Biochemist: The target is an HTH LytTR-type domain-containing protein from Paenibacillus.

Target sequence: MYVSVTRSVEGIGMESIHVDDILFLETSQSRILVHTKDGVYYVPNTLERWMRAFGSIGQQFEMVDRCSIANLNRVRRIDPVWCRLYFDDNPSEGAKPCNVARSHYRKVANKIEEIRKA

Starting binder: NRRLRNRLIVLELYMSQLRWYARQVRKHADRLGGSAARRLRRAGRQYSARRREYEAIRAEIAAQQ

A model of the two together, with the target as the first chain:
Amino acid sequence: MYVSVTRSVEGIGMESIHVDDILFLETSQSRILVHTKDGVYYVPNTLERWMRAFGSIGQQFEMVDRCSIANLNRVRRIDPVWCRLYFDDNPSEGAKPCNVARSHYRKVANKIEEIRKA
Amino acid sequence: NRRLRNRLIVLELYMSQLRWYARQVRKHADRLGGSAARRLRRAGRQYSARRREYEAIRAEIAAQQ
Repeated sequence: MYVSVTRSVEGIGMESIHVDDILFLETSQSRILVHTKDGVYYVPNTLERWMRAFGSIGQQFEMVDRCSIANLNRVRRIDPVWCRLYFDDNPSEGAKPCNVARSHYRKVANKIEEIRKA
Repeated sequence: NRRLRNRLIVLELYMSQLRWYARQVRKHADRLGGSAARRLRRAGRQYSARRREYEAIRAEIAAQQ
């Protein structure tokens, strides 16, 4: 599945990215941010609609926070102390963590474990 | 039947994005200048193709019920 995104909130300059390149989506200031290793893009609609579409093609996106969905297939490490997901083996100053609400942490961690065993 | 319903979910999202994109092109037409009309024509063609597929799948599902 390819996702049409924009580099600006204004929505000019539509590009296509592959769903496998998406690390997580989050809402911020009434916008949806799409996080990849290469940068941040914008999409319209709601997280719920995006999660339904991703689920319909078998992609393992999970609600990790009221405002965030994460691509569990892209998670490399989890931090149980701060409830964070990391998408690189060696986090650095530039690493992009995805925060997980404490109430969601166990479910999310269990699902990541299931994916690793499959 | 489930595969068809899943395709409808994706098509609805694609059509929604194309409508949104067309609104942005119209909103920013002054910055885009002459390219605004070209972008709108392309978005319109893509939307029509997605809508035709959507309606065909809807008809196929209805025929199976």

All structures and outcomes here are computed predictions, unconfirmed by experiment. What does Y14->E + R31->K do in the binder?

Structural biologist: Predicted binding is about unchanged. The binder loses Y14's light touch on target M1 and Y2 and R31's salt bridge to target E10, so neither seems essential here. Only improvements are carried forward, so the starting binder remains the working design.

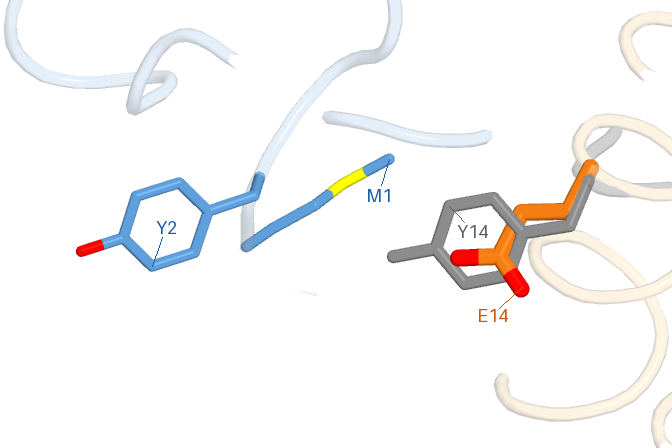
Y14->E beside target M1 and Y2, with the old side chain gray, the new one orange and target residues blue. These views use one predicted model apiece and draw its polar contacts as dashes; some don't hold up in repeat predictions, and the text doesn't count them.

Biochemist: What about W20->I + Y21->I?

Structural biologist: That is predicted to impair binding. W20 rests against target T6, G11 and P44, and Y21 against target M14. Isoleucines may be too small to cover that surface, though this design cannot be placed reliably.

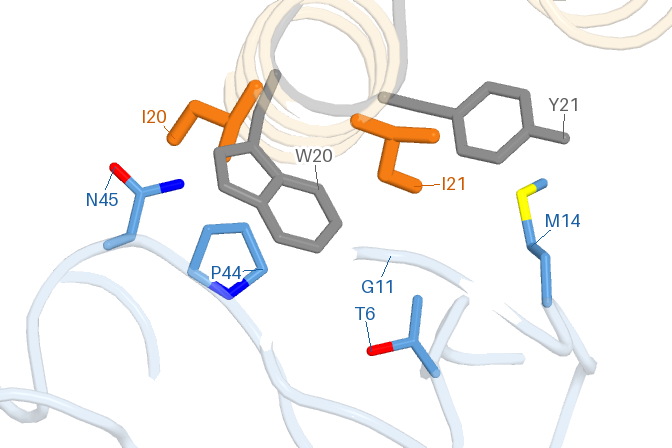
W20->I + Y21->I near target T6, G11, M14 and P44.

Biochemist: And Y14->W + Y21->D?

Structural biologist: This pair is also predicted to impair binding, and its position on the target is uncertain. Aspartate substitutes a charge for the ring against the target's nonpolar M14, a plausible cost, but the bulky tryptophan could contribute.

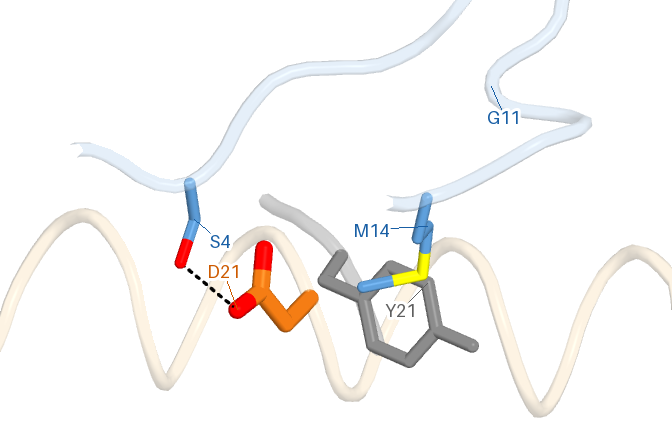
Y21->D near target S4, G11 and M14.

Biochemist: How does E12->L + L32->E fare?

Structural biologist: The prediction is impaired binding. Binder E12 only grazes target R49, while L32 lies against target I12. Glutamate probably suits that hydrophobic neighbor poorly, although the new contacts are unresolved.

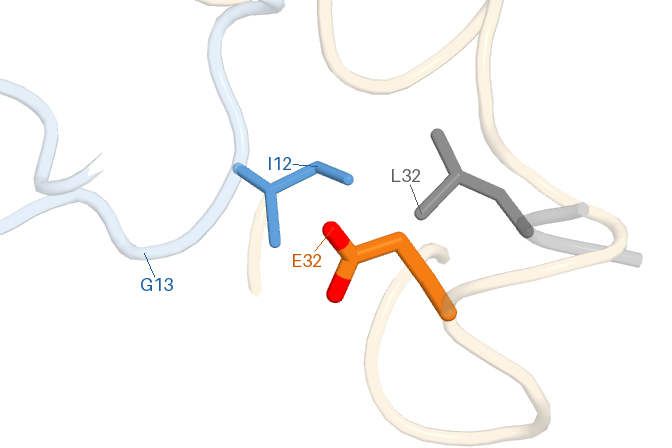
L32->E beside target I12 and G13.

Biochemist: What happens with L13->V + R39->S?

Structural biologist: Binding is predicted to stay much the same. Valine keeps leucine's contact with target W50 but loses target N45, while binder Q17 gains packing on target S4. Serine gives up only a faint contact with target G13. Neither replacement is kept.

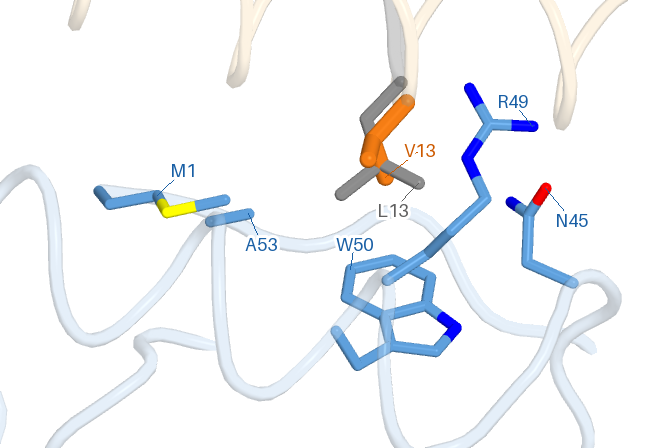
L13->V among target N45, R49, W50 and A53.

Biochemist: And E12->H + R39->L?

Structural biologist: Together they are predicted to impair binding, leaving no dependable placement. The original residues merely brush target R49 and G13, so the contacts don't explain this result.

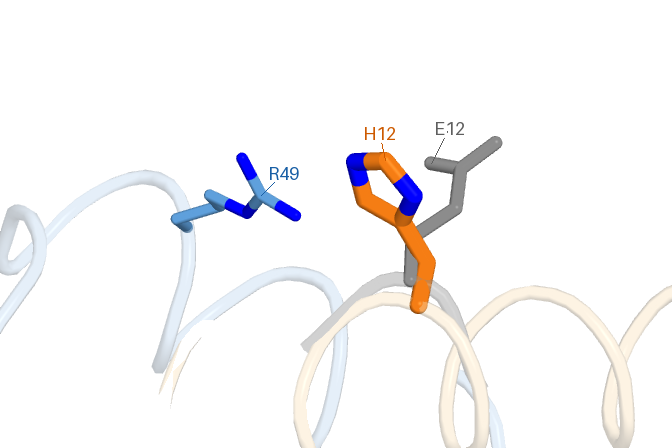
E12->H beside target R49.

Biochemist: What does Q17->E + Y21->F do?

Structural biologist: It is predicted to improve binding, and both replacements enter the working design. E17 loses glutamine's hydrogen bond to the target's S4 backbone, but packs against S4 and still meets P44 and W50. F21 keeps the contact with target M14. A less polar ring may suit methionine, but the two effects can't be separated.

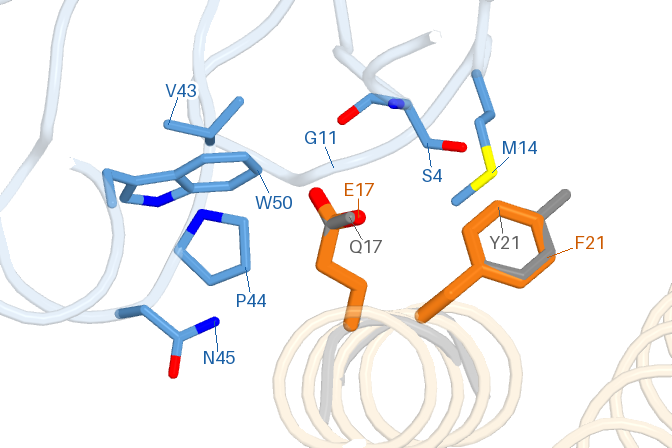
Q17->E + Y21->F near target S4, M14, P44 and W50.

Biochemist: From there, what about N6->L + I9->A?

Structural biologist: That is predicted to impair binding severely, with no trustworthy arrangement of the complex. Leucine's side chain cannot reproduce N6's hydrogen bond to the target's S56 backbone, and alanine lacks the bulk I9 sets against target R52 and A53. Either loss could loosen this end of the helix.

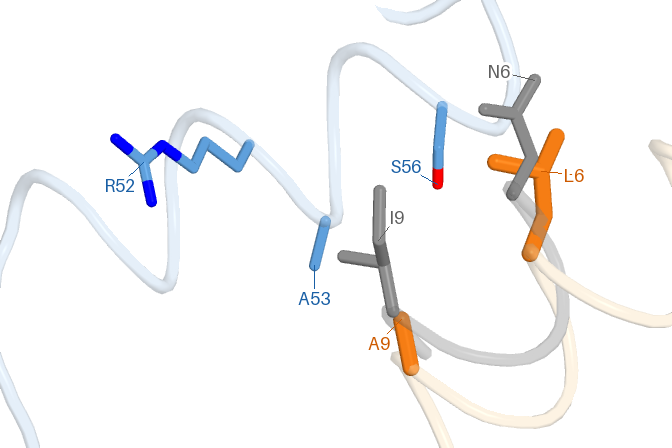
N6->L + I9->A near target R52, A53 and S56.

Biochemist: And S16->N + F21->S?

Structural biologist: Predicted binding is greatly impaired. S16 hydrogen-bonds to target N45, and the longer asparagine may not fit that geometry, while serine at 21 removes the ring against target M14. Where this design would sit is unclear.

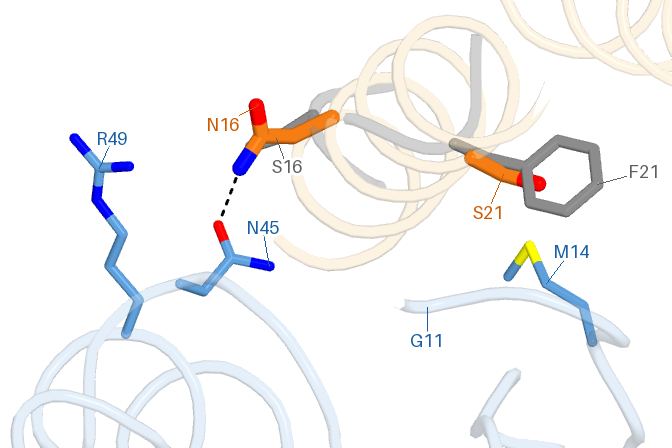
S16->N + F21->S near target G11, M14, N45 and R49.

Biochemist: How about E17->L + Q24->Y?

Structural biologist: These are predicted to impair binding sharply. E17 fits against target S4, P44 and W50, and Q24 against target E10 and G11. Losing a polar group beside S4 or crowding the glycine could be responsible, but there are no reliable new contacts to check.

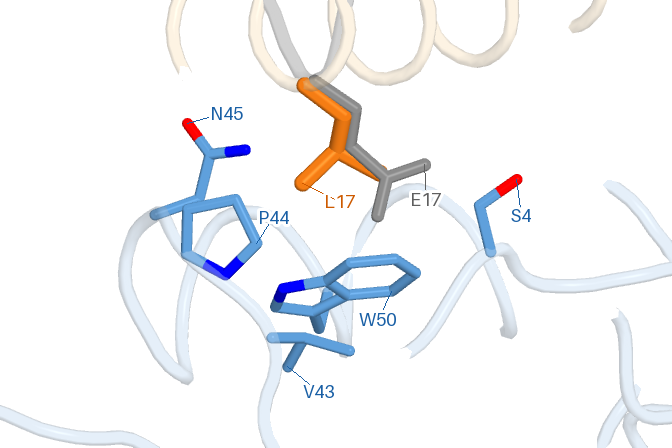
E17->L, laid onto the earlier design's pose, near target S4, P44 and W50.

Biochemist: What comes of Y14->M + S16->D?

Structural biologist: A large impairment of binding is predicted, without a clear docking position. In the working design, Y14 leans on target M1 and hydrogen-bonds to the target's Y2 backbone. Methionine lacks its hydroxyl, and a charged aspartate may disrupt S16's bond to target N45.

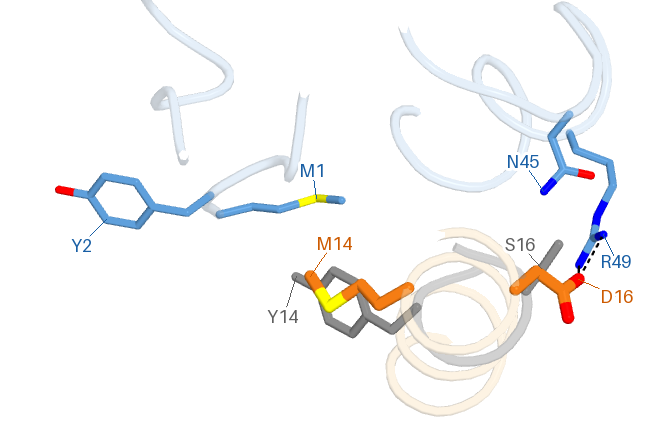
Y14->M + S16->D near target M1, Y2, N45 and R49.

Biochemist: And I9->Y + F21->Y?

Structural biologist: The pair is predicted to impair binding. Y9 retains target R52 and A53, Y21 reaches target T6 and G11 as well as M14, and binder L13 gains target R49. The contacts don't account for the decline, so touching more residues is no guarantee.

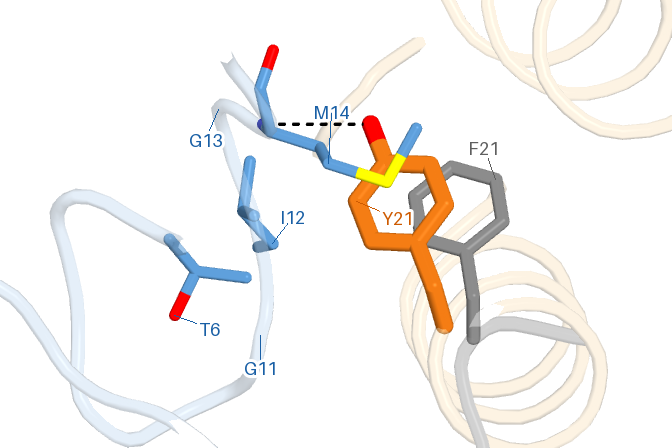
F21->Y near target T6, G11 and M14.

Biochemist: What about L13->M + E17->M?

Structural biologist: Binding is predicted to be badly impaired, and the binder's placement becomes uncertain. L13 meets target N45 and W50, and E17 meets target S4, P44 and W50. Flexible methionines may fill this patch less snugly, and position 17 again loses its polar end.

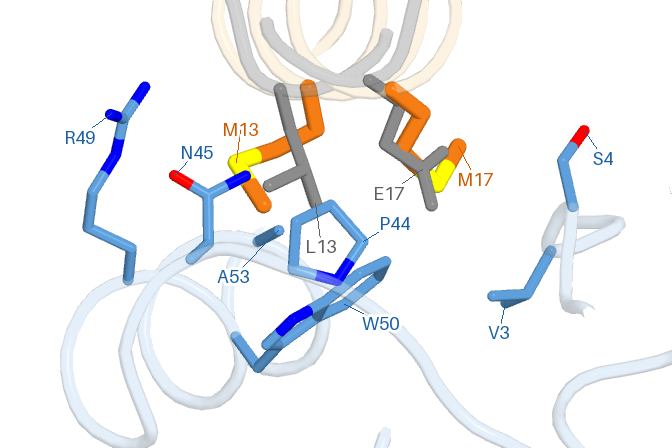
L13->M + E17->M near target S4, P44, N45 and W50.

Biochemist: And E17->Y + W20->M?

Structural biologist: This too is predicted to impair binding heavily. Tyrosine may crowd E17's site by target S4, P44 and W50, while methionine lacks tryptophan's broad face for target T6, G11 and P44. Without a credible new pose, both remain inferences.

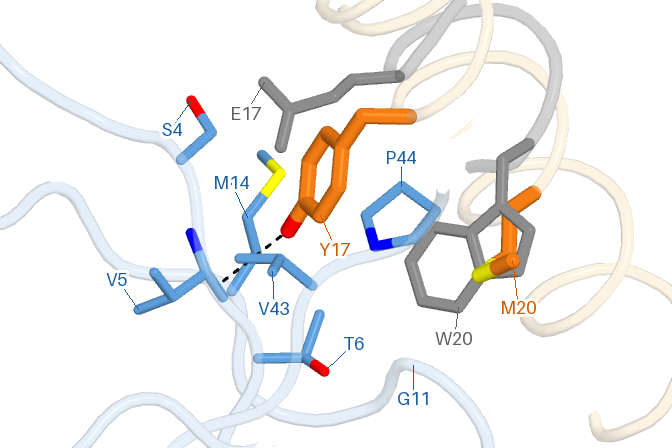
E17->Y + W20->M near target S4, T6, G11 and P44.

Biochemist: How does Y14->Q + E17->Q turn out?

Structural biologist: It is predicted to impair binding. Q17 regains its hydrogen bond to the target's S4 backbone and keeps P44 and W50. Q14, however, only skims target Y2, losing tyrosine's backbone bond there and its packing on target M1. That loss may matter, though the reversal at 17 could too.

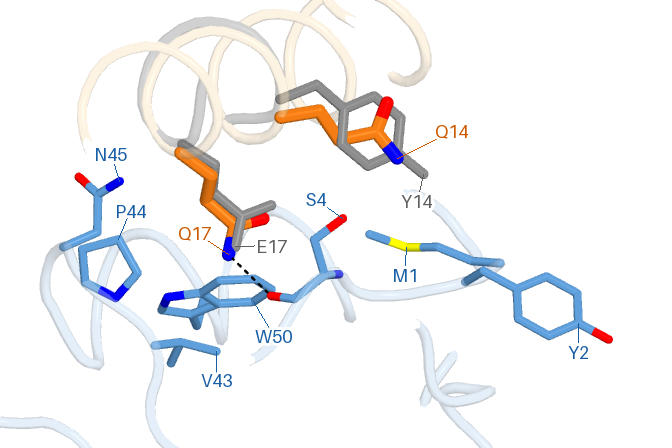
Y14->Q + E17->Q near target M1, Y2, S4, P44 and W50.

Biochemist: What about L13->F + V25->D?

Structural biologist: That is predicted to improve binding greatly, and it becomes the working design. Where leucine meets target N45 and W50, phenylalanine also reaches M1, V3, R49 and A53, suggesting that its ring fills a largely hydrophobic pocket. Binder S16 gains target R49, and E17 trades target P44 and W50 for hydrogen bonds to S4's backbone and side chain. Binder I9 loses target A53. D25 makes no lasting contact, so F13 is the likelier cause, though no design isolates it.

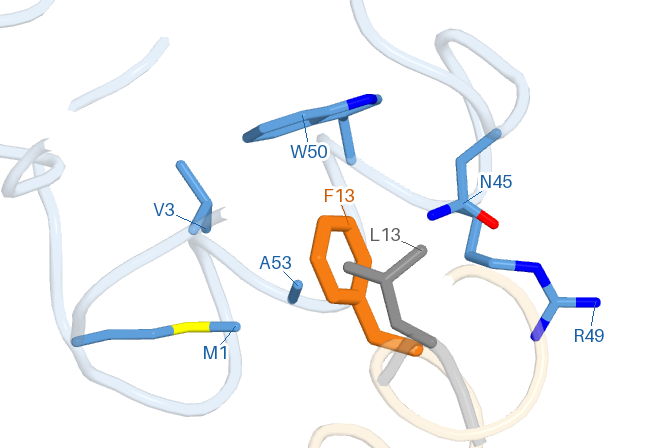
L13->F among target M1, V3, N45, R49, W50 and A53.

Biochemist: And Y14->L + S48->D?

Structural biologist: Impaired binding is the prediction. Leucine loses tyrosine's hold on target M1 and the Y2 backbone, only brushing Y2 and V3. Binder F13 loses target M1 and V3, and S16 loses target R49. New contacts from binder L18 to target M14 and F21 to target V5 apparently don't compensate. Position 48 has no stable target contact either way.

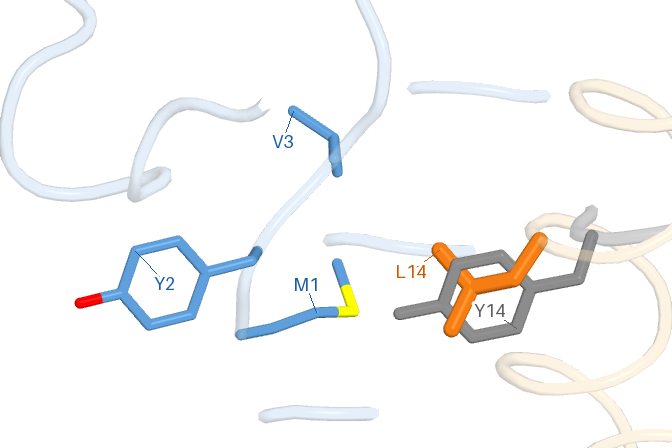
Y14->L beside target M1, Y2 and V3.

Biochemist: What does E12->D + H28->M do?

Structural biologist: It leaves predicted binding about level, so the working design stands. The shorter aspartate loses E12's salt bridge to target R52 and just grazes R49, while methionine keeps histidine's contacts with target E10 and I12. Elsewhere, gains at target V5 and M14 may offset losses at V3, R49 and S4.

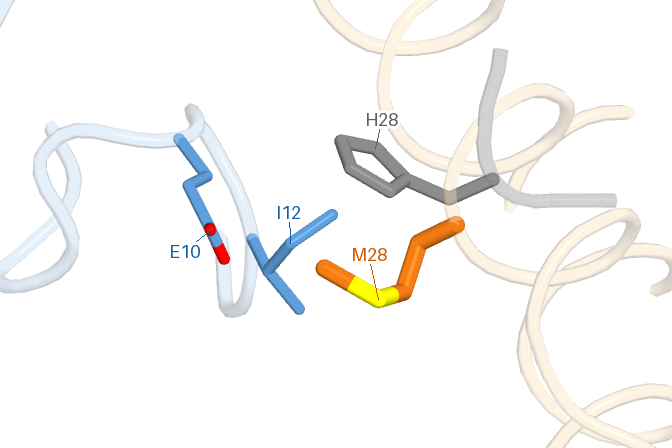
H28->M beside target E10 and I12.

Biochemist: And I57->A + I61->V?

Structural biologist: These are predicted to impair binding strongly. Both positions lie on the binder's second helix, with no persistent target contact before or after, yet S16 loses target R49 and W20 loses target R31. Smaller side chains might weaken support for the binding helix, but direct contacts don't explain so large an effect.

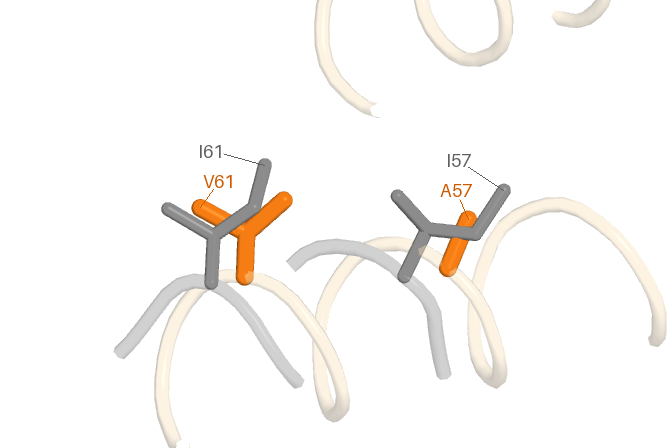
I57->A + I61->V, with no target residue close enough to draw.

Biochemist: Which design is best overall?

Structural biologist: The one carrying L13->F + Q17->E + Y21->F + V25->D. These replacements are predicted to improve binding greatly over the start, with moderate confidence in the modelled interface.

Final sequence: NRRLRNRLIVLEFYMSELRWFARQDRKHADRLGGSAARRLRRAGRQYSARRREYEAIRAEIAAQQ

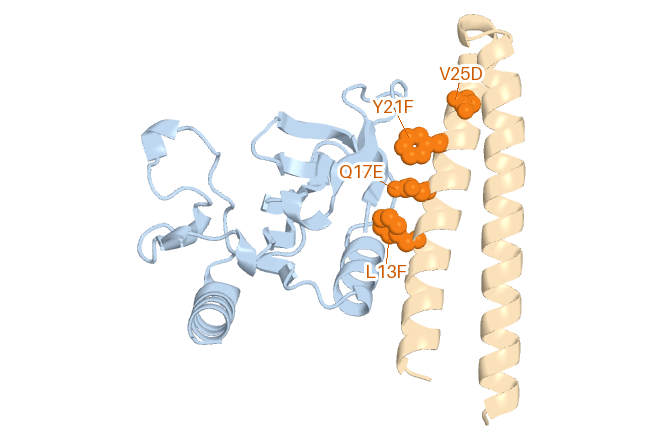
The final complex, with the target pale blue, the binder pale orange and side chains that differ from the start as orange spheres.

Biochemist: So what does this target want from a binder?

Structural biologist: The predictions favor one helix presenting aromatic side chains: F13 in the pocket around target M1, V3 and W50, W20 against target G11, R31 and P44, and F21 over target T6 and M14. They favor hydrogen-bonding partners around those rings: N6 for the target's S56 backbone, Y14 for its Y2 backbone, S16 for its N45 and E17 for its S4. Toward the ends, I9 supplies nonpolar bulk against target R52, and either histidine or methionine at 28 can cover target E10 and I12. The salt bridges from binder positions 12 and 31 appear dispensable.

Because replacements come in pairs, individual preferences remain tentative. Still, the predictions disfavor removing the rings at 20 and 21, putting hydrophobic or aromatic residues at 17, enlarging S16, giving up Y14 once it bonds to the target, or shrinking I57 and I61 on the second helix.